User: The target is an EthD family reductase from Catalinimonas.

Target sequence: MSKVVFIIFRKAGFSHEDCIAELRSDRHISIVSKVKGLNKEILNDVKPNANPNAPDAIGELWFDHDEAMTLAMSSPEMVAANEDASTFLDMEKTYAVMVDEYDNMG

Starting nanobody, numbered sequentially: QVQLVQSGGGLVQAGGSLRLSCAASVRDFSLGVMGWYRQAPGKQRELVADIFLLGETKYADSGKGRFTISRDNAKNTVYLQMNRLKPEDTAVYYCHALLFLKLGKRAWGQGTQVTVSS

Predicted complex (target, then binder):
Amino acid sequence: MSKVVFIIFRKAGFSHEDCIAELRSDRHISIVSKVKGLNKEILNDVKPNANPNAPDAIGELWFDHDEAMTLAMSSPEMVAANEDASTFLDMEKTYAVMVDEYDNMG
Amino acid sequence: QVQLVQSGGGLVQAGGSLRLSCAASVRDFSLGVMGWYRQAPGKQRELVADIFLLGETKYADSGKGRFTISRDNAKNTVYLQMNRLKPEDTAVYYCHALLFLKLGKRAWGQGTQVTVSS
Repeated sequence: MSKVVFIIFRKAGFSHEDCIAELRSDRHISIVSKVKGLNKEILNDVKPNANPNAPDAIGELWFDHDEAMTLAMSSPEMVAANEDASTFLDMEKTYAVMVDEYDNMG
Repeated sequence: QVQLVQSGGGLVQAGGSLRLSCAASVRDFSLGVMGWYRQAPGKQRELVADIFLLGETKYADSGKGRFTISRDNAKNTVYLQMNRLKPEDTAVYYCHALLFLKLGKRAWGQGTQVTVSS
């Protein structure tokens, strides 16, 4: 399994709670769900903390393998998801990384 | 850093053809969408054509049927074949690439003038 991880910051004028609500909205979820090859979407609501660099959320999109992930991130459906996200996310601060996962206890 | 280098363009008579090229100077697998916008004097920059990594295309109505976008993924290069050119196609044409890991930020080429005389 492969995943892309989004480090998510809210748009100016949105509260943390409003940003999470937009990310969890039926509108946003229905757009993201159209991304082909998507196995699951996980949203991590970041807890209150003193770190001034902390994001509001960490998103995860999961795929079968790297090729499926690359194609999905390059798809019209992902463009549409990013366009919707631009209405409530700070698109300058928000970014994504592709990661390899190691389960050191499993 | 993605740098887009454009070539092609110039002056052509109405009914003529031009081929635009745009090469990415670095390899970056987040370059899933490449294409062109254009800007005529006094107008907003507008989409001309996009091509996705697997070859799916989108065309603006103004060039549909006359313009063909293609890409060579091995060279990170995109091409725009423009046929049956009209004076209304006169504009500066800008290559772009979407940077998906930076949530769809665009890299832009330097622009190339296309002038179609009647």

Advisor: All structures and binding effects here are predicted from computer models, not measured.

User: Predict the outcome of the binder substitution Ser30Leu on complex formation.

Advisor: Complex formation is predicted to be about the same. Ser30, in CDR1, has no steady contact with the target, and leucine only grazes the target's Met98. The starting design remains the parent for the next mutant.

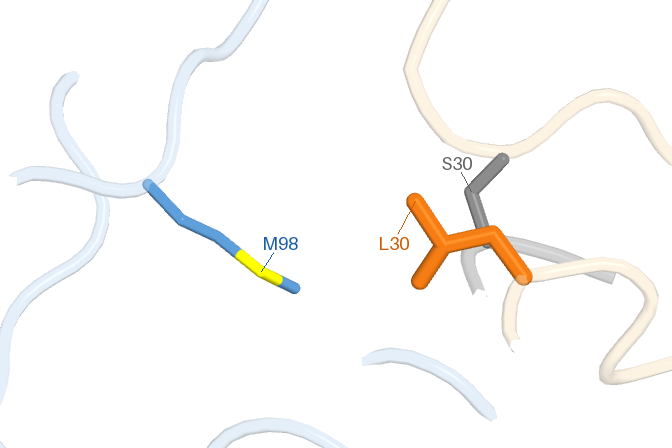
Ser30Leu near Met98, with the old side chain gray, the new one orange and target residues blue. Here and below, any dashes link polar atoms that lie close in one sampled model; the text goes by what most predictions agree on, which may be fewer bonds.

User: What does Leu98Arg do to target engagement?

Advisor: Engagement is predicted to weaken. The binder's Leu98, in CDR3, lightly touches the target's Val79. The mutant has no reliable modelled pose, so what the long, charged arginine does there is unclear. Leucine stays.

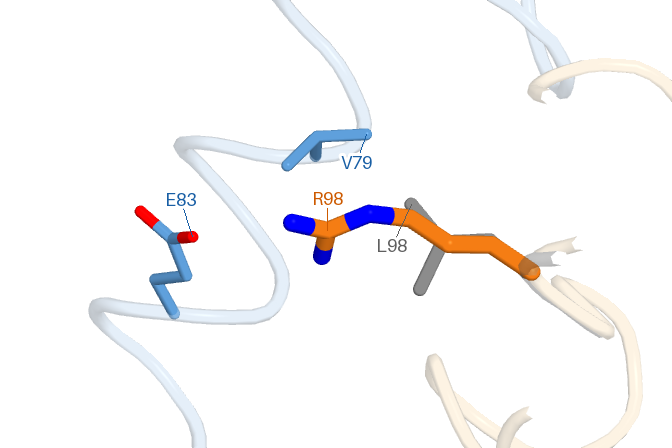
Leu98Arg with the target's Val79 and Glu83.

User: Is Lys105Asn expected to weaken binding?

Advisor: Yes, it is. Lys105 in CDR3 forms a salt bridge with the target's Glu92, which a shorter, neutral asparagine cannot make. That may explain the loss, though the mutant's pose is uncertain. The parent keeps lysine.

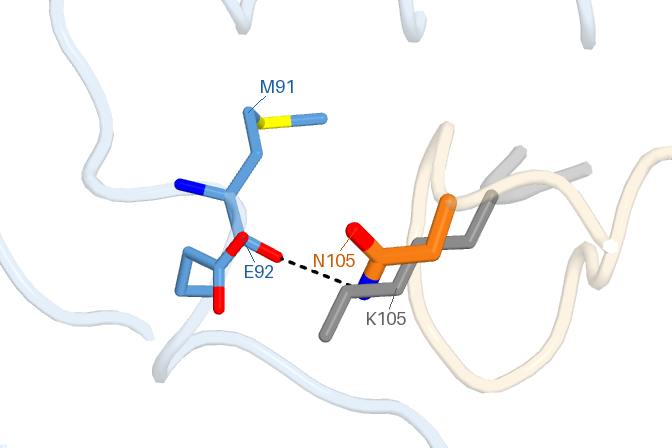
Lys105Asn with the target's Met91 and Glu92.

User: True or false: relative to the parent, Phe100Met would favor binding.

Advisor: True, as modelled. Phe100 in CDR3 lies against the target's Met73 and Ser74. Methionine keeps Met73 and trades Ser74 for Met78 and Val79, while the binder's Leu53 loses contact with the target's Leu71. A flexible chain probably fits this hydrophobic, helical patch better than a rigid ring. This mutant becomes the parent.

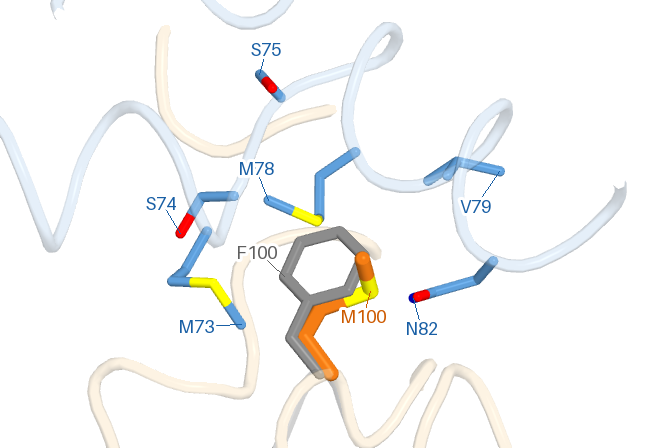
Phe100Met with the target's Met73, Ser74, Met78 and Val79.

User: What is the expected binding outcome of Leu103Pro?

Advisor: Binding is likely impaired. Leu103 in CDR3 nestles among the target's Phe6, Asn82, Met91, Thr94 and Tyr95. The more compact proline loses Thr94 and Tyr95, contacts that seem to matter in this parent. Leucine is retained.

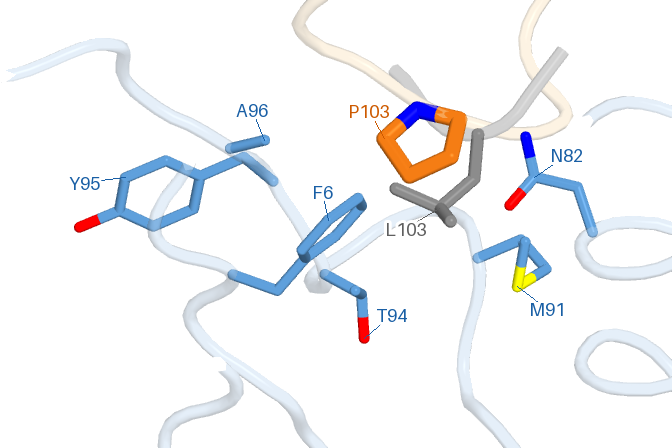
Leu103Pro with the target's Phe6, Asn82, Met91, Thr94 and Tyr95.

User: If we make Leu53Ile and Leu54Val, do we lose predicted affinity?

Advisor: Yes, predicted affinity falls. In CDR2, Leu53 rests against the target's Ser74, whereas isoleucine only brushes Ser74 and Leu71. Val54 preserves the Leu71 contact of Leu54, and the binder's Lys105 gains packing against the target's Glu92. Branching next to the backbone may fit poorly, but neither substitution can be singled out. Both are dropped.

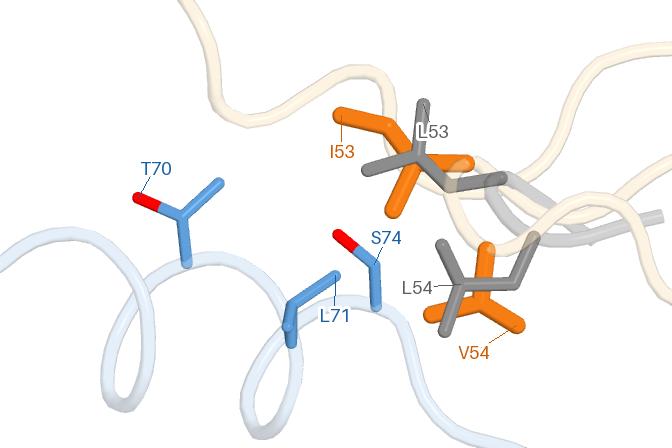
Leu53Ile and Leu54Val with the target's Thr70, Leu71 and Ser74.

User: How would Gly32Tyr affect complex formation?

Advisor: Complex formation is predicted to be strongly disfavored. Gly32 in CDR1 just reaches the target's Ser74, and the mutant yields no dependable pose. A large ring may be awkward among this parent's neighboring residues, but no contacts confirm that. The parent is unchanged.

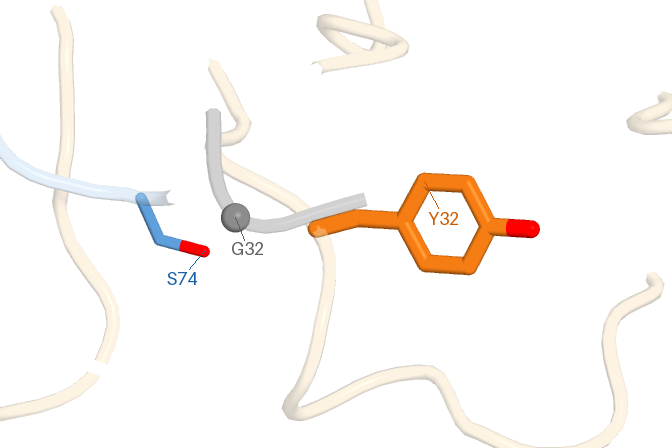
Gly32Tyr beside the target's Ser74.

User: Predict the consequence of Leu103Gly for target engagement.

Advisor: Probably much weaker engagement. Glycine removes the side chain that sits among the target's Phe6, Asn82, Met91, Thr94 and Tyr95, and the complex cannot be modelled with confidence. Lost hydrophobic contact and a floppier CDR3 could both contribute. Leu103 stays.

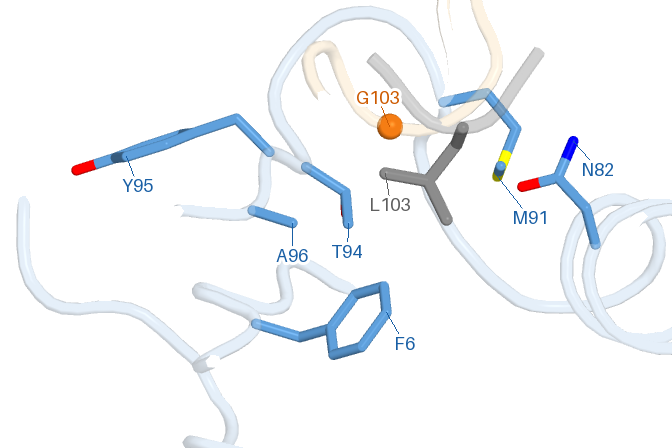
Leu103Gly with the target's Phe6, Asn82, Met91, Thr94 and Tyr95.

User: Do Gly32Tyr, Phe52Asn and Glu56Tyr together weaken predicted binding?

Advisor: Yes, the predicted loss is large. In the parent's CDR2, Phe52 covers the target's Ser75 and Pro76, and Glu56 skims Pro76. Asparagine gives up that aromatic surface, but the mutant has no trustworthy pose, and Gly32Tyr fares badly alone, so the CDR2 substitutions cannot be judged separately. None is kept.

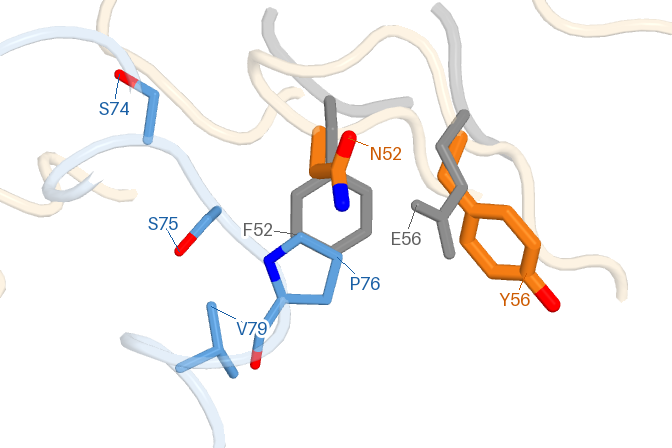
Phe52Asn and Glu56Tyr, overlaid on the parent's pose, with the target's Ser74, Ser75, Pro76 and Val79.

User: True or false: Leu53Gly with Leu54Asp would favor binding.

Advisor: True, according to the prediction. Leu53 leans on the target's Ser74, whereas Gly53 makes a backbone-to-backbone hydrogen bond with it. Asp54 retains only a trace of the Leu71 contact that Leu54 makes. Glycine plausibly lets CDR2 approach the target's main chain, although the gain belongs to the pair. Both pass into the new parent.

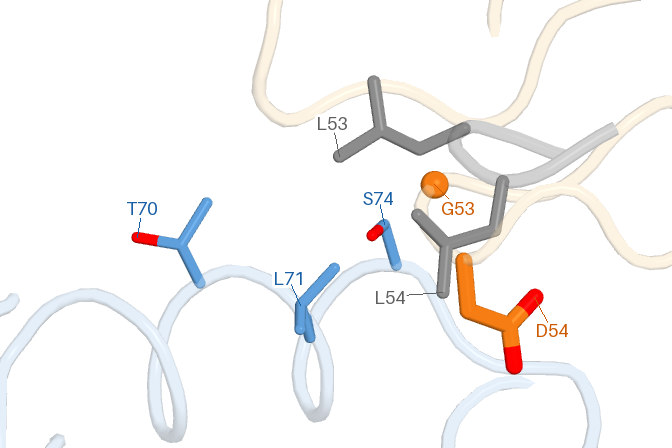
Leu53Gly and Leu54Asp with the target's Thr70, Leu71 and Ser74.

User: Give the expected binding outcome of Val33His, Phe52Val and Leu103Val combined.

Advisor: Binding is likely far poorer than the parent's. Val33 in CDR1 meets the target's Ser74, Phe52 covers Ser75 and Pro76, and Leu103 occupies the patch around Met91. All three CDRs change and no convincing pose emerges, so the cause cannot be assigned. The parent stands.

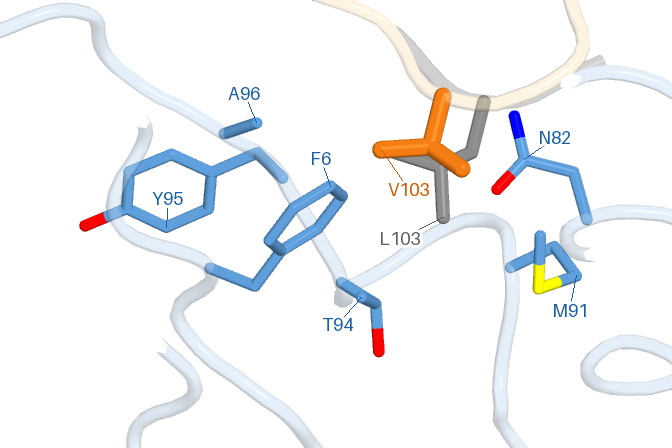
Leu103Val with the target's Phe6, Asn82, Met91, Thr94 and Tyr95.

User: Would we lose predicted affinity with Gly32Tyr, Phe52Tyr and Leu98Arg?

Advisor: No, we are predicted to gain it. Tyr52 keeps the target's Ser75 and Pro76 and adds Val79. Arg98 swaps leucine's Val79 contact for a salt bridge with the target's Glu83, while Tyr32 has no steady target contact. Elsewhere, the binder's Ser30 gains a backbone hydrogen bond to Ser74, Asp54 meets Ser75, Glu56 forms a salt bridge with Lys36, and Leu103 loses Tyr95.

Gly32Tyr and Leu98Arg each fare worse alone in earlier parents, so their effects appear to depend on the surrounding residues. All three are carried forward, with none earning separate credit.

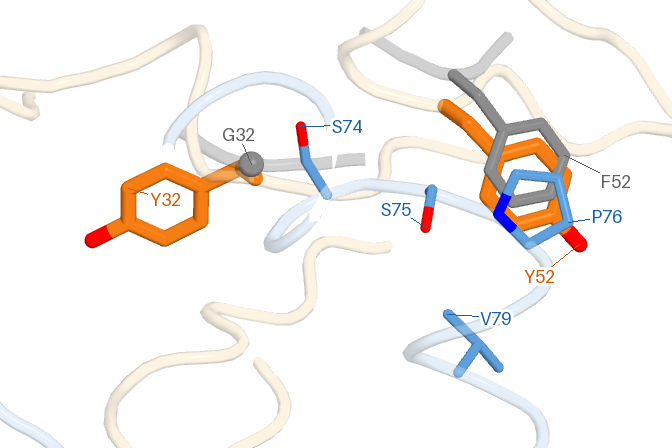
Phe52Tyr and Gly32Tyr with the target's Ser74, Ser75, Pro76 and Val79.

User: Predict how Leu101Tyr affects complex formation.

Advisor: Complex formation is predicted to be disfavored. Leu101 in CDR3 makes a backbone hydrogen bond with the target's Ala96 and touches the strand residues Ala96 and Met98. Tyrosine keeps all this and adds Val4, Met73 and Val97, and the binder's Leu103 regains Tyr95. However, the binder's Gly104 loses its backbone hydrogen bond with Met91, Leu31 loses the target's Met98, and Asp54 loses Ser75. The larger ring may gain its contacts by displacing its neighbors. Leu101 stays.

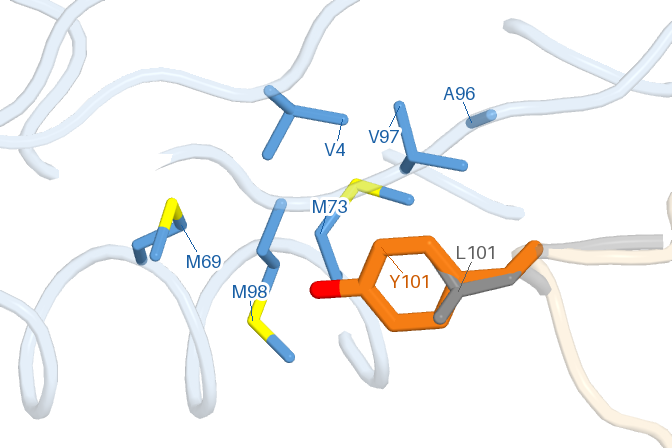
Leu101Tyr with the target's Val4, Met73, Ala96, Val97 and Met98.

User: What does Leu103Pro do to engagement in the current parent?

Advisor: Engagement is probably stronger. Here Leu103 contacts only the target's Met91 and Thr94, and proline keeps Met91. The binder's Asp54 moves away from Ser75 and the like-charged Glu77, and Glu56 loses its salt bridge with Lys36. With leucine less engaged than before, there may be less to lose, and proline may usefully stiffen CDR3. This mutant is the new parent.

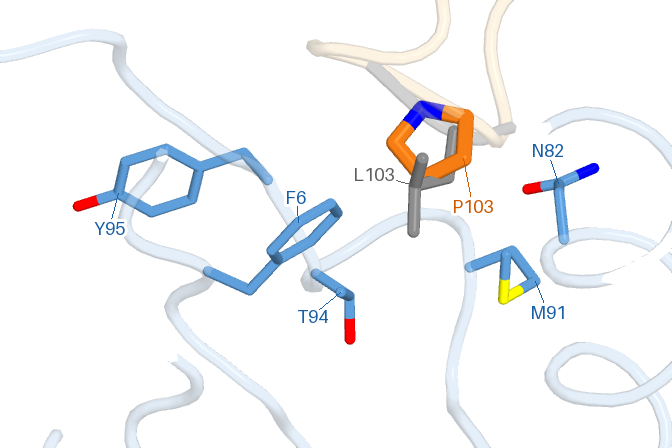
Leu103Pro with the target's Phe6, Asn82, Met91, Thr94 and Tyr95.

User: Is Ser30Leu predicted to weaken binding in this parent?

Advisor: No, it is predicted to strengthen it. Serine and leucine both make a backbone hydrogen bond to the target's Ser74, so the contacts do not explain the gain. The substitution, about neutral in the starting design, is now adopted.

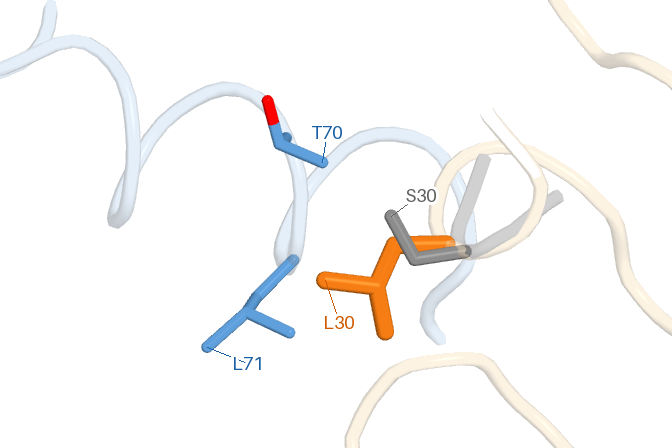
Ser30Leu with the target's Thr70 and Leu71.

User: True or false: Arg98His would favor binding.

Advisor: False; predicted binding is about the same. By now Arg98 only brushes the target's Val79, Asn82 and Glu83, and histidine brushes Asn82 alone. The earlier salt bridge therefore seems dispensable here. The parent keeps arginine.

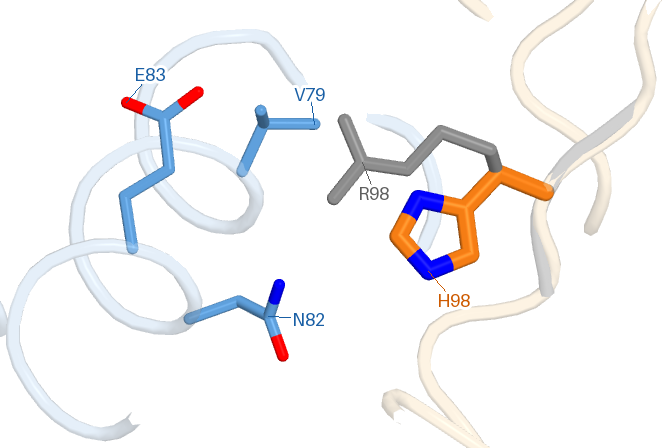
Arg98His with the target's Val79, Asn82 and Glu83.

User: What binding outcome is expected from Tyr32Gly, Arg98Asn and Gly104Ser together?

Advisor: Binding is likely much impaired. Position 32 grazes the target's Ser74 either way, and Asn98 has no steady contact. In CDR3, Gly104's backbone-to-backbone bond with the target's Met91 gives way to Ser104 touching Met91 and hydrogen bonding to its main chain. The binder's Leu30 loses its Ser74 bond, and Leu31 loses the target's Thr70 and Met98.

New contacts, of Leu30 with Met98, Asp54 with Ser75 and Lys102 with the backbone of Glu92, apparently do not compensate. CDR1 may have shifted, but no single substitution can be blamed. All are discarded.

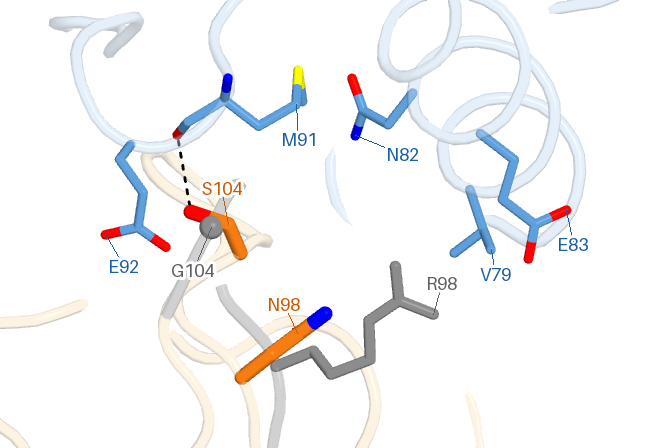
Gly104Ser and Arg98Asn with the target's Val79, Asn82, Glu83, Met91 and Glu92.

User: Does Gly53Trp cost us predicted affinity?

Advisor: Yes, predicted affinity falls sharply. Gly53 hydrogen bonds through its backbone to the target's Ser74, and with tryptophan no reliable pose is found. Such a bulky ring probably blocks that close approach. Glycine stays.

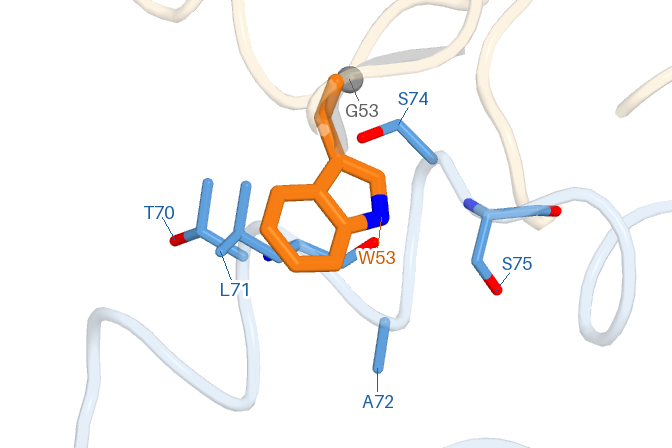
Gly53Trp, overlaid on the parent's pose, with the target's Thr70, Leu71, Ser74 and Ser75.

User: Predict the outcome of Pro103Val on complex formation.

Advisor: Complex formation is predicted to be less favorable. Valine keeps proline's contact with the target's Met91 and adds Asn82, and the binder's Lys102 gains a hydrogen bond to the backbone of Glu92. However, Leu101 loses the target's Met98. Proline may hold CDR3 in a better shape for this parent, and it is retained.

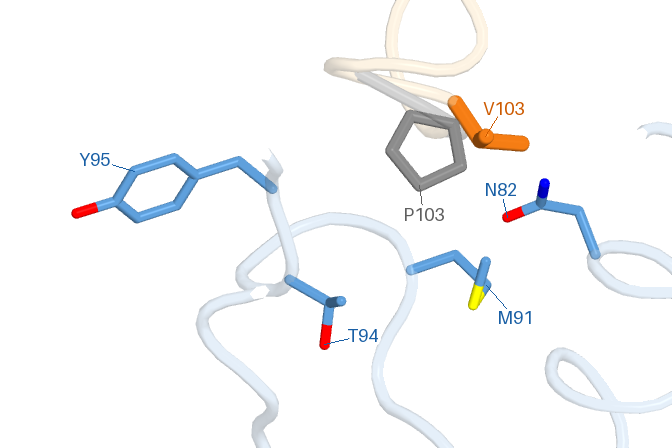
Pro103Val with the target's Asn82, Met91, Thr94 and Tyr95.

User: Which design is best overall, and what does this target want from a binder?

Advisor: The best is the current parent, carrying Ser30Leu, Gly32Tyr, Phe52Tyr, Leu53Gly, Leu54Asp, Leu98Arg, Phe100Met and Leu103Pro. It is predicted to bind far better than the starting design, with a confidently modelled interface.

Final sequence: QVQLVQSGGGLVQAGGSLRLSCAASVRDFLLYVMGWYRQAPGKQRELVADIYGDGETKYADSGKGRFTISRDNAKNTVYLQMNRLKPEDTAVYYCHARLMLKPGKRAWGQGTQVTVSS

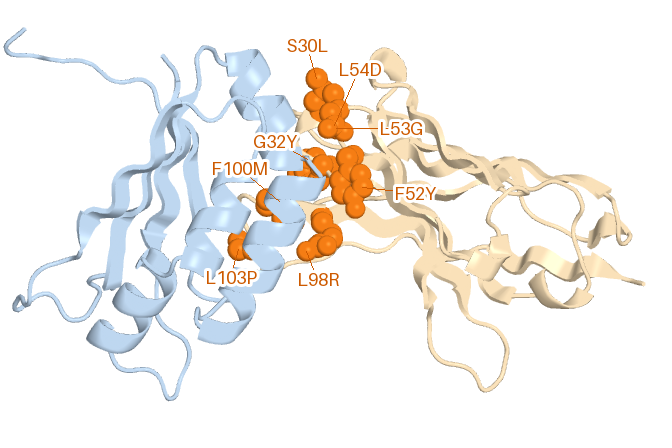
The final complex, with the target pale blue, the binder pale orange and side chains that differ from the start as orange spheres.

The predictions favor backbone hydrogen bonds supported by well-fitted hydrophobic side chains. The binder's Leu30 and Gly53 bond to the target's Ser74, Leu101 to Ala96, and Gly104 to Met91. Around these, the favored design places flexible Met100 against Met73, Met78, Val79 and Asn82, aromatic Tyr52 over Ser74, Ser75, Pro76 and Val79, and Leu31 and Leu101 against the target's Met98. Binder position 103 needs a nonpolar side chain at Met91: leucine in the earlier setting, proline in the later one.

Charge seems less decisive at the end: binder position 98 accepts histidine, and Asp54 and Glu56 are tolerated near the target's Glu77, although replacing Lys105 with asparagine is unfavorable early on. The predictions argue against tryptophan at 53, tyrosine at 101, and glycine or valine at 103. They also caution against assuming that extra contacts help, or that a substitution behaves alike in every parent.